Designing a nanobody against an Amycolatopsis GAF domain-containing protein

Target sequence: MELPEPTTTASPLLDDVTGALESLTAVLRQEDDFRILLRHVCLEVRRAIPGVAEASITLVRADEPHTASATAAVVSELDGDQYRLGDGPCLEAVRSGKIVRTSVTDAAERWPAFASGAMEAGFGSFLAAPLVADEEYTGAVNCYGRQDDGFEEIEAQLLELYTTAVEAVFRVYHRYVEARETADHLRTALTSRAVIDQAKGMLMAIRRIGADDAFAVLVEQSQRENVKLREIAERFVERVVSSGVV

Starting nanobody: QVQLVESGGGSVQAGGSLRLSCAASGSIRGINGMAWFRQAPGKGREGVAVIVSDTYYADAVKGRFTISQDNAKNTLYLQMNSLKPEDTAMYYCAAGHFKINLLGNIPGDFVRYWGQGTQVTVSS

A model of the two together, with the target as the first chain:
Amino acid sequence: MELPEPTTTASPLLDDVTGALESLTAVLRQEDDFRILLRHVCLEVRRAIPGVAEASITLVRADEPHTASATAAVVSELDGDQYRLGDGPCLEAVRSGKIVRTSVTDAAERWPAFASGAMEAGFGSFLAAPLVADEEYTGAVNCYGRQDDGFEEIEAQLLELYTTAVEAVFRVYHRYVEARETADHLRTALTSRAVIDQAKGMLMAIRRIGADDAFAVLVEQSQRENVKLREIAERFVERVVSSGVV
Amino acid sequence: QVQLVESGGGSVQAGGSLRLSCAASGSIRGINGMAWFRQAPGKGREGVAVIVSDTYYADAVKGRFTISQDNAKNTLYLQMNSLKPEDTAMYYCAAGHFKINLLGNIPGDFVRYWGQGTQVTVSS
């Protein structure tokens, strides 16, 4: 018995979106720069979602929207027009929490300034999906299409699938950044403790004093010079090592 | 800075009604909506109703619960009618940036502010 071929036109489209998700995870593993990740999101949206001519990402910080990445300057400018007016289909997606899909012609009824600018730039359709990951990564992915009927229900579904995964990647990235900052703080603290312990041990041996007394010597010098204890210890260790003094 | 304080909980017989209130104080920023969540003993916290531009309800409470806001009083309400013993839970007011998926569910919502909760107990 032969299985029927998939009857939906979405099967190759799902493969494209799946490929976009794999590309995102690869970038996350190899890049520390969030701007590069955002650019990859825009480029993959343009590649993987049918009918997308240009794409951008709006992020909202302290209730102020801005374009964090865009595939072309013209769409960054169109986004900015919405921000200045405080209204538009991108901001509607953010505020409603729902995907906004519209032709530019239909948008003229509700958002005439946006529609006028989009028409002048050669766009006929707009699709935006909200992003909700955390405070810093709240906003929308915006898609601009050339054709009036460029985005149908299937494109909205594909974008929702992709942005759901983008939200997960953003949450992982945020946690990665927090964990990395914690590890850096810990490494600094451990390095400081290690060199202070070295200096303390050398002082104990050189001056024939107990650990508490050796630590007090370092602390007293740190206070006298108004220099961090770690730096005092580093100088002491370096002086002992380089001079050969025992 | 933002404080959410719930009230109106209590004990009621099955079939009864309760109205929960949530008074918000401080400057609520970086949100698109408010919600009620609940947590029954031994269960995870679940969304009950959310108000963004529209209202959305969990299937278990559709037609029985109504979420509403009074912006003049900076207060969120949950009218609970036809209460059932399975509605017994701690109810939490929440403010956050809610995303409504194409199925009408609220997956991966980001609650920014939680209240401390108010207990609702429905006896049979």
């Amino acid at each position: 018995m032969e299985l029927p071929e998939p009857t939906t036109t979405a099967s190759p489209l799902l493969d494209d979106v799946t490929g976009a998700l794999e590309s995102l995870t690869a970038v996350l593993r190899q890049e520390d720069d969030f701007r590069i990740l955002l650019r990859h999101v825009c480029l993959e949206v343009r590649r993987a979602i049918p009918g997308v001519a240009e794409a951008s990402i709006t992020l909202v910080r302290a209730d102020e929207p801005h374009t964090a990445s865009a595939t072309a300057a013209v769409v960054s400018e169109l986004d900015g027009d919405q921000y200045r007016l405080g209204d538009g289909p991108c901001l509607e997606a953010v505020r409603s929490g729902k995907i906004v899909r519209t032709s530019v012609t239909d948008a003229a009824e509700r958002w005439p300034a946006f529609a006028s600018g989009a028409m002048e730039a050669g766009f006929g359709s707009f699709l935006a999906a909200p992003l909700v990951a955390d405070e810093e990564y709240t906003g929308a992915v915006n898609c601009y299409g050339r054709q009036d009927d460029g985005f149908e229900e299937i494109e909205a579904q594909l974008l929702e699938l992709y942005t759901t995964a983008v939200e997960a990647v953003f949450r992982v990235y945020h946690r990665y950044v927090e964990a990395r900052e914690t590890a850096d703080h810990l490494r600094t603290a451990l390095t400081s403790r290690a060199v202070i312990d070295q200096a303390k041990g050398m002082l104990m041996a050189i001056r024939r004093i107990g650990a508490d007394d050796a630590f007090a010597v370092l602390v007293e010098q740190s206070q006298r010079e108004n220099v961090k204890l770690r730096e005092i210890a580093e100088r002491f260790v370096e002086r002992v090592v380089s001079s050969g003094v025992v | 800075q933002v404080q959410l304080v719930e009230s109106g909980g209590g004990s009621v017989q099955a079939g009864g009604s309760l109205r929960l209130s949530c008074a918000a104080s401080g400057s609520i920023r970086g949100i698109n909506g408010m919600a009620w969540f609940r947590q029954a003993p031994g269960k995870g916290r679940e969304g009950v109703a959310v108000i963004v531009s529209d209202t959305y309800y969990a299937d278990a409470v559709k037609g029985r619960f109504t979420i509403s806001q009074d912006n003049a009083k900076n207060t969120l309400y949950l009218q609970m009618n036809s209460l059932k013993p399975e509605d017994t839970a701690m109810y939490y007011c929440a403010a956050g940036h809610f995303k409504i998926n194409l199925l009408g569910n609220i997956p991966g919502d980001f609650v920014r502010y939680w209240g401390q909760g108010t207990q609702v107990t429905v006896s049979s």

The nanobody sits across the target's loop around Gly97, a strand carrying Val132 and a helix bearing Glu160 and Glu167. Its third binding loop, CDR3, makes most of the contacts, flanked by CDR1 and CDR2. Every structure and binding outcome here is computed, not measured. Each trial swaps nanobody residues in the best design so far.

In the starting nanobody, Gly30 in CDR1 hydrogen-bonds through its backbone to target Asp63, and Asn101 in CDR3 grazes target Glu160. Do Gly30Leu and Asn101Asp compromise recognition? Yes, predicted recognition suffers badly, and no reliable pose emerges. Leucine may crowd the loop, or aspartate may be repelled by Glu160.

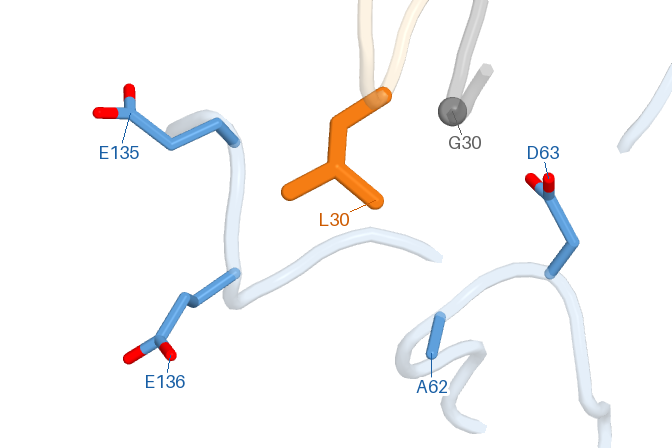
Gly30Leu, with the old residue gray, the new one orange, and target Ala62, Asp63, Glu135 and Glu136 blue. The close-ups each come from a single predicted structure, whose polar contacts are dashed; the description keeps to bonds found in a majority of the models.

In CDR3, Leu102 rests against target Ile99, Gln157 and Glu160, while Arg112 forms a salt bridge with target Glu135. Could Leu102Thr and Arg112Lys boost affinity? No, predicted binding falls sharply. The placement becomes uncertain, perhaps because threonine is too short and polar to replace leucine.

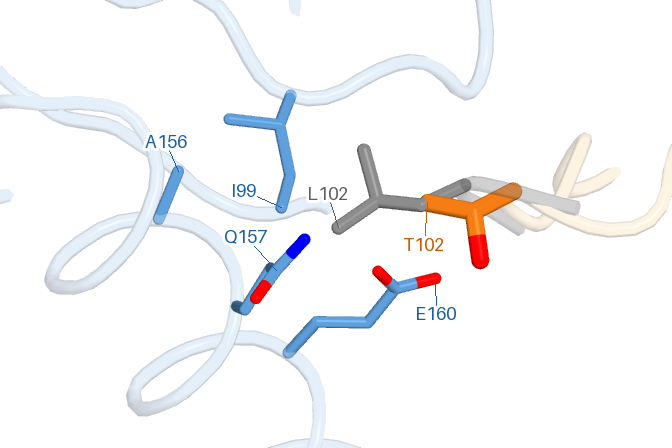
Leu102Thr beside target Ile99, Ala156, Gln157 and Glu160.

The nanobody's Asn32 hydrogen-bonds to the backbone of target Val94 and Arg95, its Phe110 covers target Val132 through Asp134, and its Arg112 pairs with target Glu135. Are Asn32Gln, Phe110Asn and Arg112Lys neutral for binding? No, they are predicted to be beneficial, and all three carry forward. Gln32 keeps those hydrogen bonds and Lys112 the salt bridge, while Asn110 adds hydrogen bonds to target Arg171 and the Val132 backbone. These may explain the gain, though no swap is tested alone.

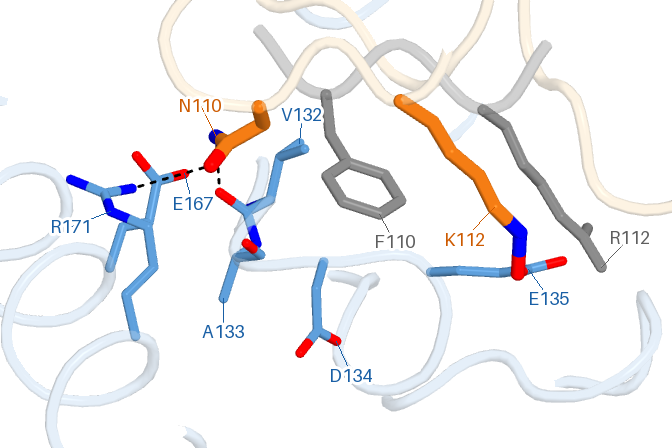
Phe110Asn and Arg112Lys near target Val132, Glu135, Glu167 and Arg171.

In CDR3, Ile100 lies against target Lys98 and bonds backbone to backbone with target Gly97, Leu102 nestles against the helix, and Asp109 has no lasting contact. Does the Ile100Phe, Leu102Met and Asp109Asn variant bind more tightly than the best design so far? No, predicted binding is far weaker, with no dependable pose. The replacements at 100 and 102 remain hydrophobic, so shape may matter too.

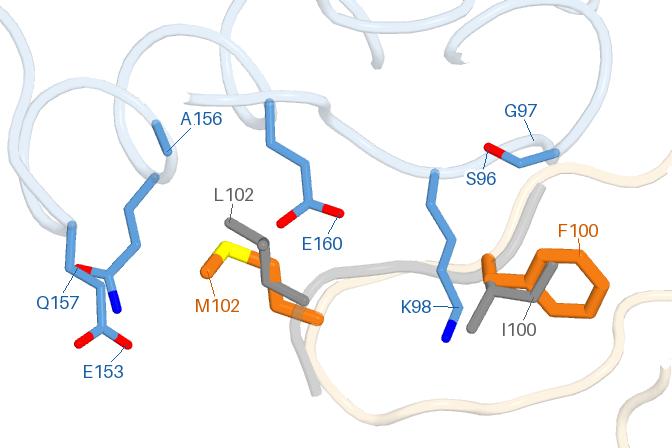
Leu102Met and Ile100Phe near target Gly97, Lys98, Gln157 and Glu160.

The nanobody's Gln32 bonds to the backbone of target Val94 and Arg95, and Tyr56 in CDR2 leans on target Lys98. Do Gln32Ser and Tyr56Glu compromise recognition? Yes, predicted recognition declines. Glu56 gains a salt bridge with Lys98, but Ser32 makes no steady contact, probably for lack of reach.

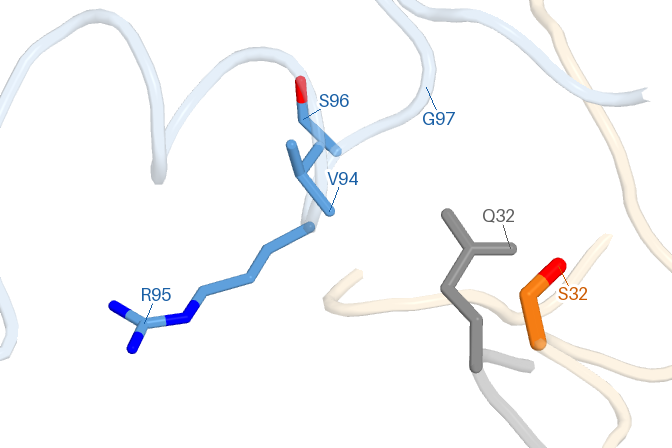
Gln32Ser beside target Val94, Arg95, Ser96 and Gly97.

The nanobody's Gly30 now only brushes target Asp63, while its Val52 and Ile100 meet target Ser96 and Lys98, respectively. Could Gly30Arg, Val52Leu and Ile100Leu boost affinity? No, binding is expected to drop steeply. Without a trustworthy pose, contacts cannot show which swap is responsible.

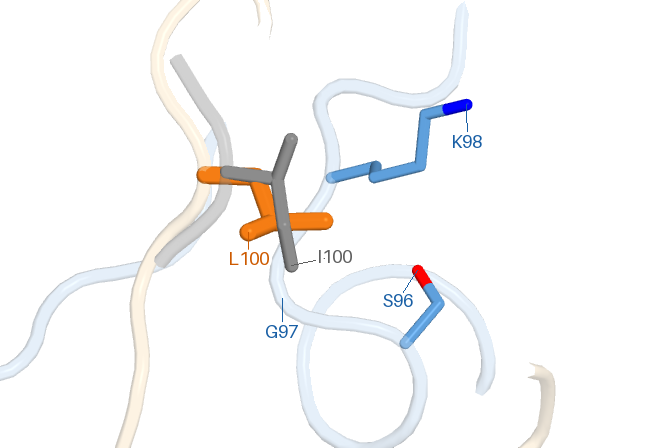
Ile100Leu beside target Ser96, Gly97 and Lys98.

In CDR3, Phe98 skims target Gly97, and Leu102 supplements its packing with a backbone hydrogen bond to target Glu160. Are Phe98Gln and Leu102Pro neutral changes? No, they are predicted to be highly detrimental, and the pose is unresolved. Proline lacks a backbone amide hydrogen, so it probably forfeits that bond.

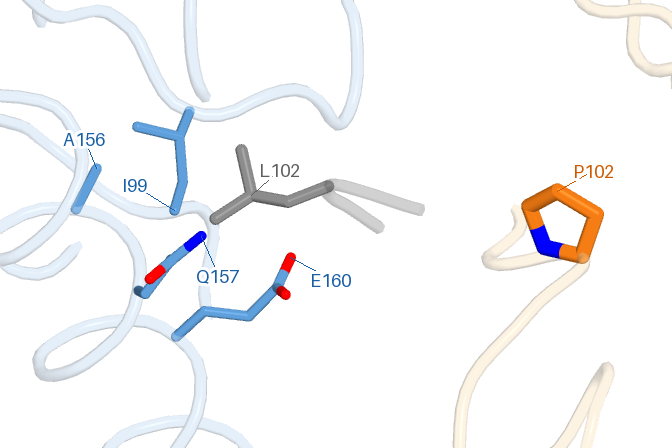
Leu102Pro laid onto the earlier design's pose, near target Ile99, Ala156, Gln157 and Glu160.

The nanobody's Gly30 lightly touches target Asp63, and its Asp109 has no steady partner. Does the Gly30Glu and Asp109Glu variant bind more tightly? No, computed binding is much weaker. Glu109 still finds no partner, while Glu30 lands near target Glu135, suggesting repulsion between like charges.

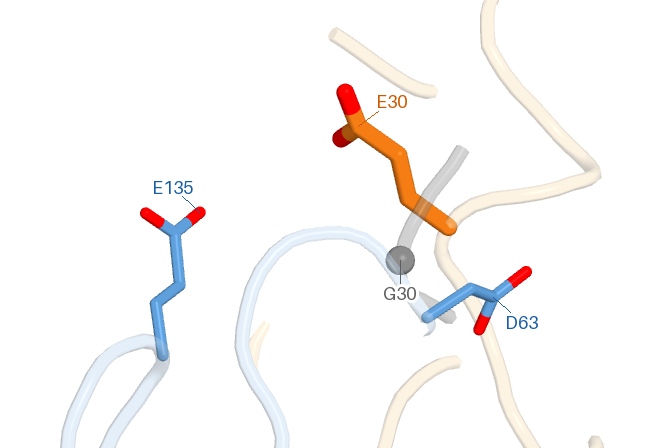
Gly30Glu near target Asp63 and Glu135.

The nanobody's Gly30 sits at the fringe by target Asp63, whereas its Leu102 fits among target Ile99, Ala156, Gln157 and Glu160. Do Gly30Ser and Leu102Ser compromise recognition? Yes, severely, according to the prediction. Ser30 makes no lasting contact, and Ser102 keeps the backbone bond to Glu160 and adds a side-chain one, but loses the packing. An extra hydrogen bond seems a poor substitute for buried nonpolar surface.

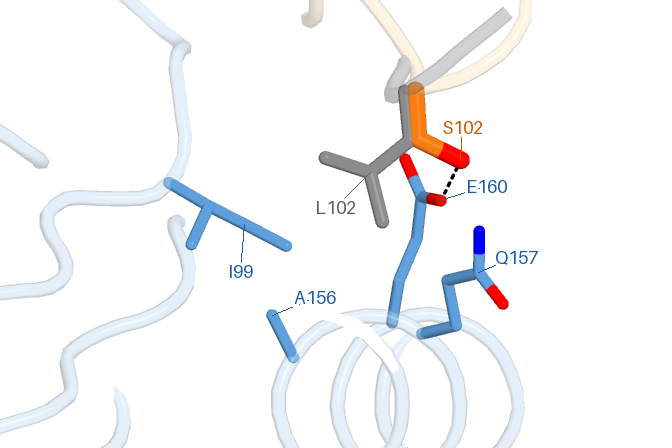
Leu102Ser among target Ile99, Ala156, Gln157 and Glu160.

With the nanobody's Gly30 grazing target Asp63 and its Val52 resting on target Ser96, could Gly30Pro and Val52Leu boost affinity? Yes, predicted binding improves, and both swaps are kept. Pro30 presses against Asp63, while Leu52 only skims the target. The nanobody's Ile31 reaches target Val60 and its Ser53 bonds to the backbone of target Arg95, although its Gln32 loses its hydrogen bonds. Proline may help by stiffening CDR1, but either swap could contribute.

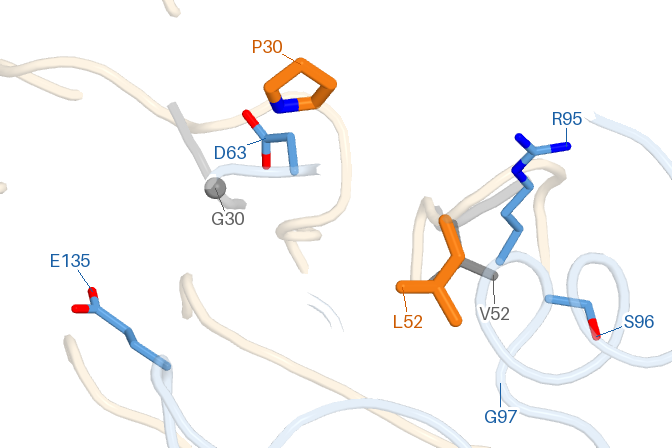
Val52Leu and Gly30Pro near target Asp63, Arg95, Ser96 and Gly97.

The nanobody's Pro30, Ile31 and Lys112 now contact target Asp63, Val60 and Glu135, respectively. Are Pro30Asp, Ile31Val and Lys112Tyr neutral for binding? No, they are predicted to do great harm, leaving no credible pose. Tyrosine cannot keep the salt bridge to Glu135, and aspartate brings negative charge to an acidic area, so electrostatics may be responsible.

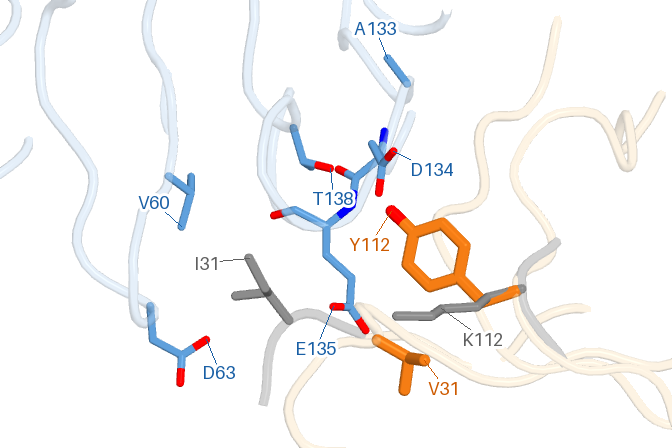
Lys112Tyr and Ile31Val laid onto the earlier design's pose, near target Val60, Asp63 and Glu135.

Thr55 in CDR2 has no steady contact, and His97 in CDR3 lies against target Thr138. Does the Thr55Pro and His97Gly variant bind more tightly than the best design so far? Yes, it is predicted to, and both swaps carry forward. Neither new residue touches much, but the nanobody's Gln32 now meets target Glu135 and bonds to the backbone of target Asp134, and its Asn110 bonds to target Glu167. The benefit looks indirect, perhaps through freed space or altered loop shape.

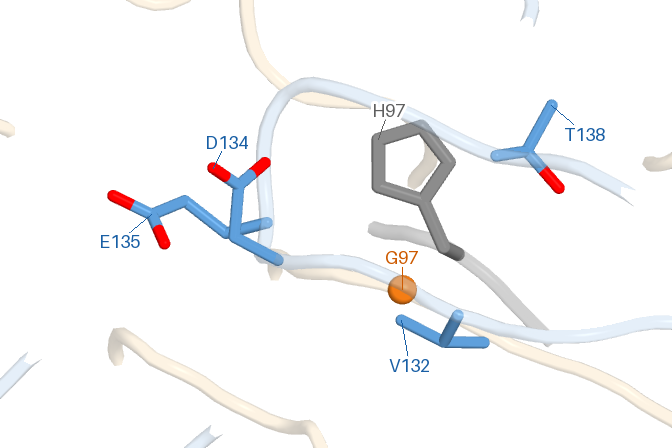
His97Gly near target Val132, Asp134, Glu135 and Thr138.

The nanobody's Pro30 now brushes target Glu135, its Leu102 remains against the helix, and its Asn110 bonds to target Glu167 and Arg171. Do Pro30Ser, Leu102Val and Asn110Phe compromise recognition? Yes, modelled recognition is far poorer. Ser30 touches target Glu136, Val102 retains only target Glu160, and Phe110 keeps its neighbours without hydrogen-bonding to them. Lost packing and lost polar bonds may both contribute.

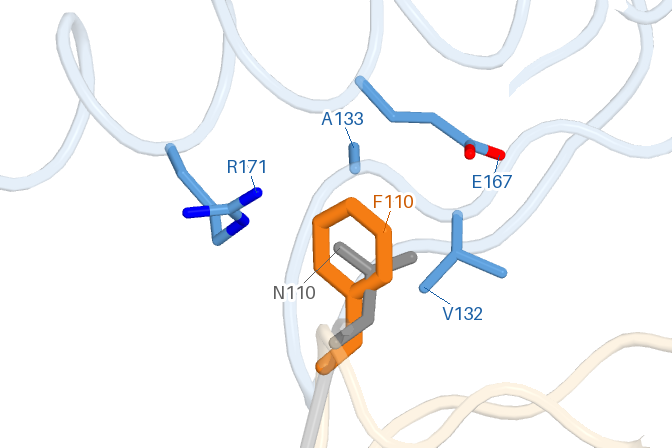
Asn110Phe beside target Val132, Ala133, Glu167 and Arg171.

The nanobody's Gln32 bonds to the backbone of target Asp134, and its Leu102 spans target Ile99 and the helix. Could Gln32Asn and Leu102Ala boost affinity? No, they are expected to reduce binding. Asn32 finds alternative bonds to the backbone of target Glu135, while Ala102 keeps only its backbone bond to target Glu160. The missing leucine packing is the likelier cause.

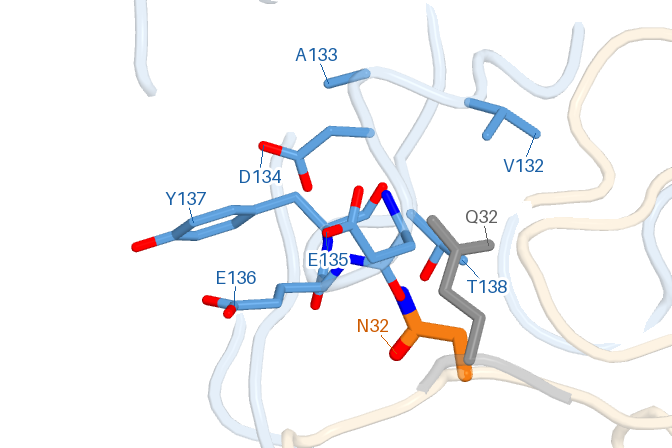
Gln32Asn beside target Asp134, Glu135, Glu136 and Thr138.

Ser53 in CDR2 hydrogen-bonds to the backbone of target Arg95, and Ile100 in CDR3 leans on target Lys98. Are Ser53Arg and Ile100Ser neutral changes? No, they are computed to be strongly detrimental, and the pose shifts. Arg53 gains a salt bridge with target Glu92 but approaches the target's Arg110, while Ser100 bonds to target Gly97 without packing against Lys98. Repulsion and lost packing plausibly outweigh the new bonds.

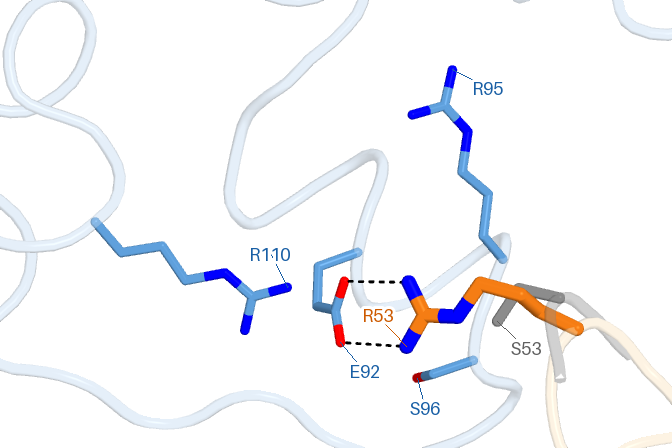
Ser53Arg near target Glu92, Arg95, Ser96 and Arg110.

The best design overall carries Gly30Pro, Asn32Gln, Val52Leu, Thr55Pro, His97Gly, Phe110Asn and Arg112Lys, and is predicted to bind far better than the start.

Final nanobody: QVQLVESGGGSVQAGGSLRLSCAASGSIRPIQGMAWFRQAPGKGREGVAVILSDPYYADAVKGRFTISQDNAKNTLYLQMNSLKPEDTAMYYCAAGGFKINLLGNIPGDNVKYWGQGTQVTVSS

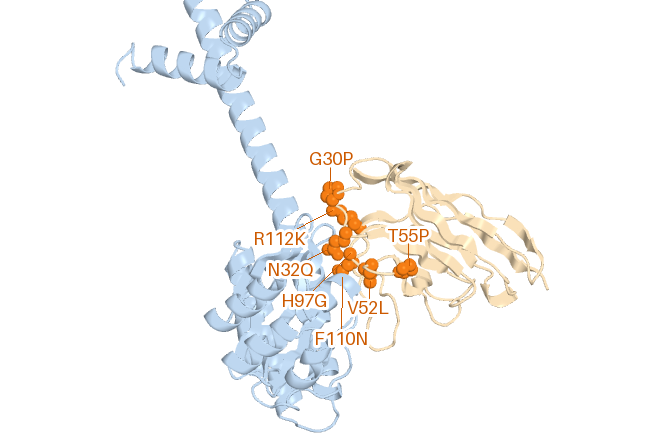
The whole final complex, with the target pale blue, the nanobody pale orange and side chains that differ from the start as orange spheres.

What does this target want from a binder? The predictions favor a CDR3 with two hydrophobic anchors, each backed by a backbone hydrogen bond: Leu102 between target Ile99 and the helix, and Ile100 against target Gly97 and Lys98. Every variant replacing either fares worse, though always alongside other swaps. Polar residues meet the nearby charges, with the nanobody's Lys99 pairing with target Glu167, its Asn110 bonding to target Glu167 and Arg171, and its Lys112 bridging target Glu135 and Glu178.

On the flanks, the favored nanobody sets Gln32 against target Asp134 and Glu135, a small Ser53 against target Arg95, Leu52 on target Ser96 and Tyr56 on target Lys98. Its prolines at 30 and 55 and glycine at 97 may serve loop shape more than contact. The predictions argue against shortening or reshaping the anchors, placing an acid at 30 or arginine at 53, and giving up the positive charge at 112.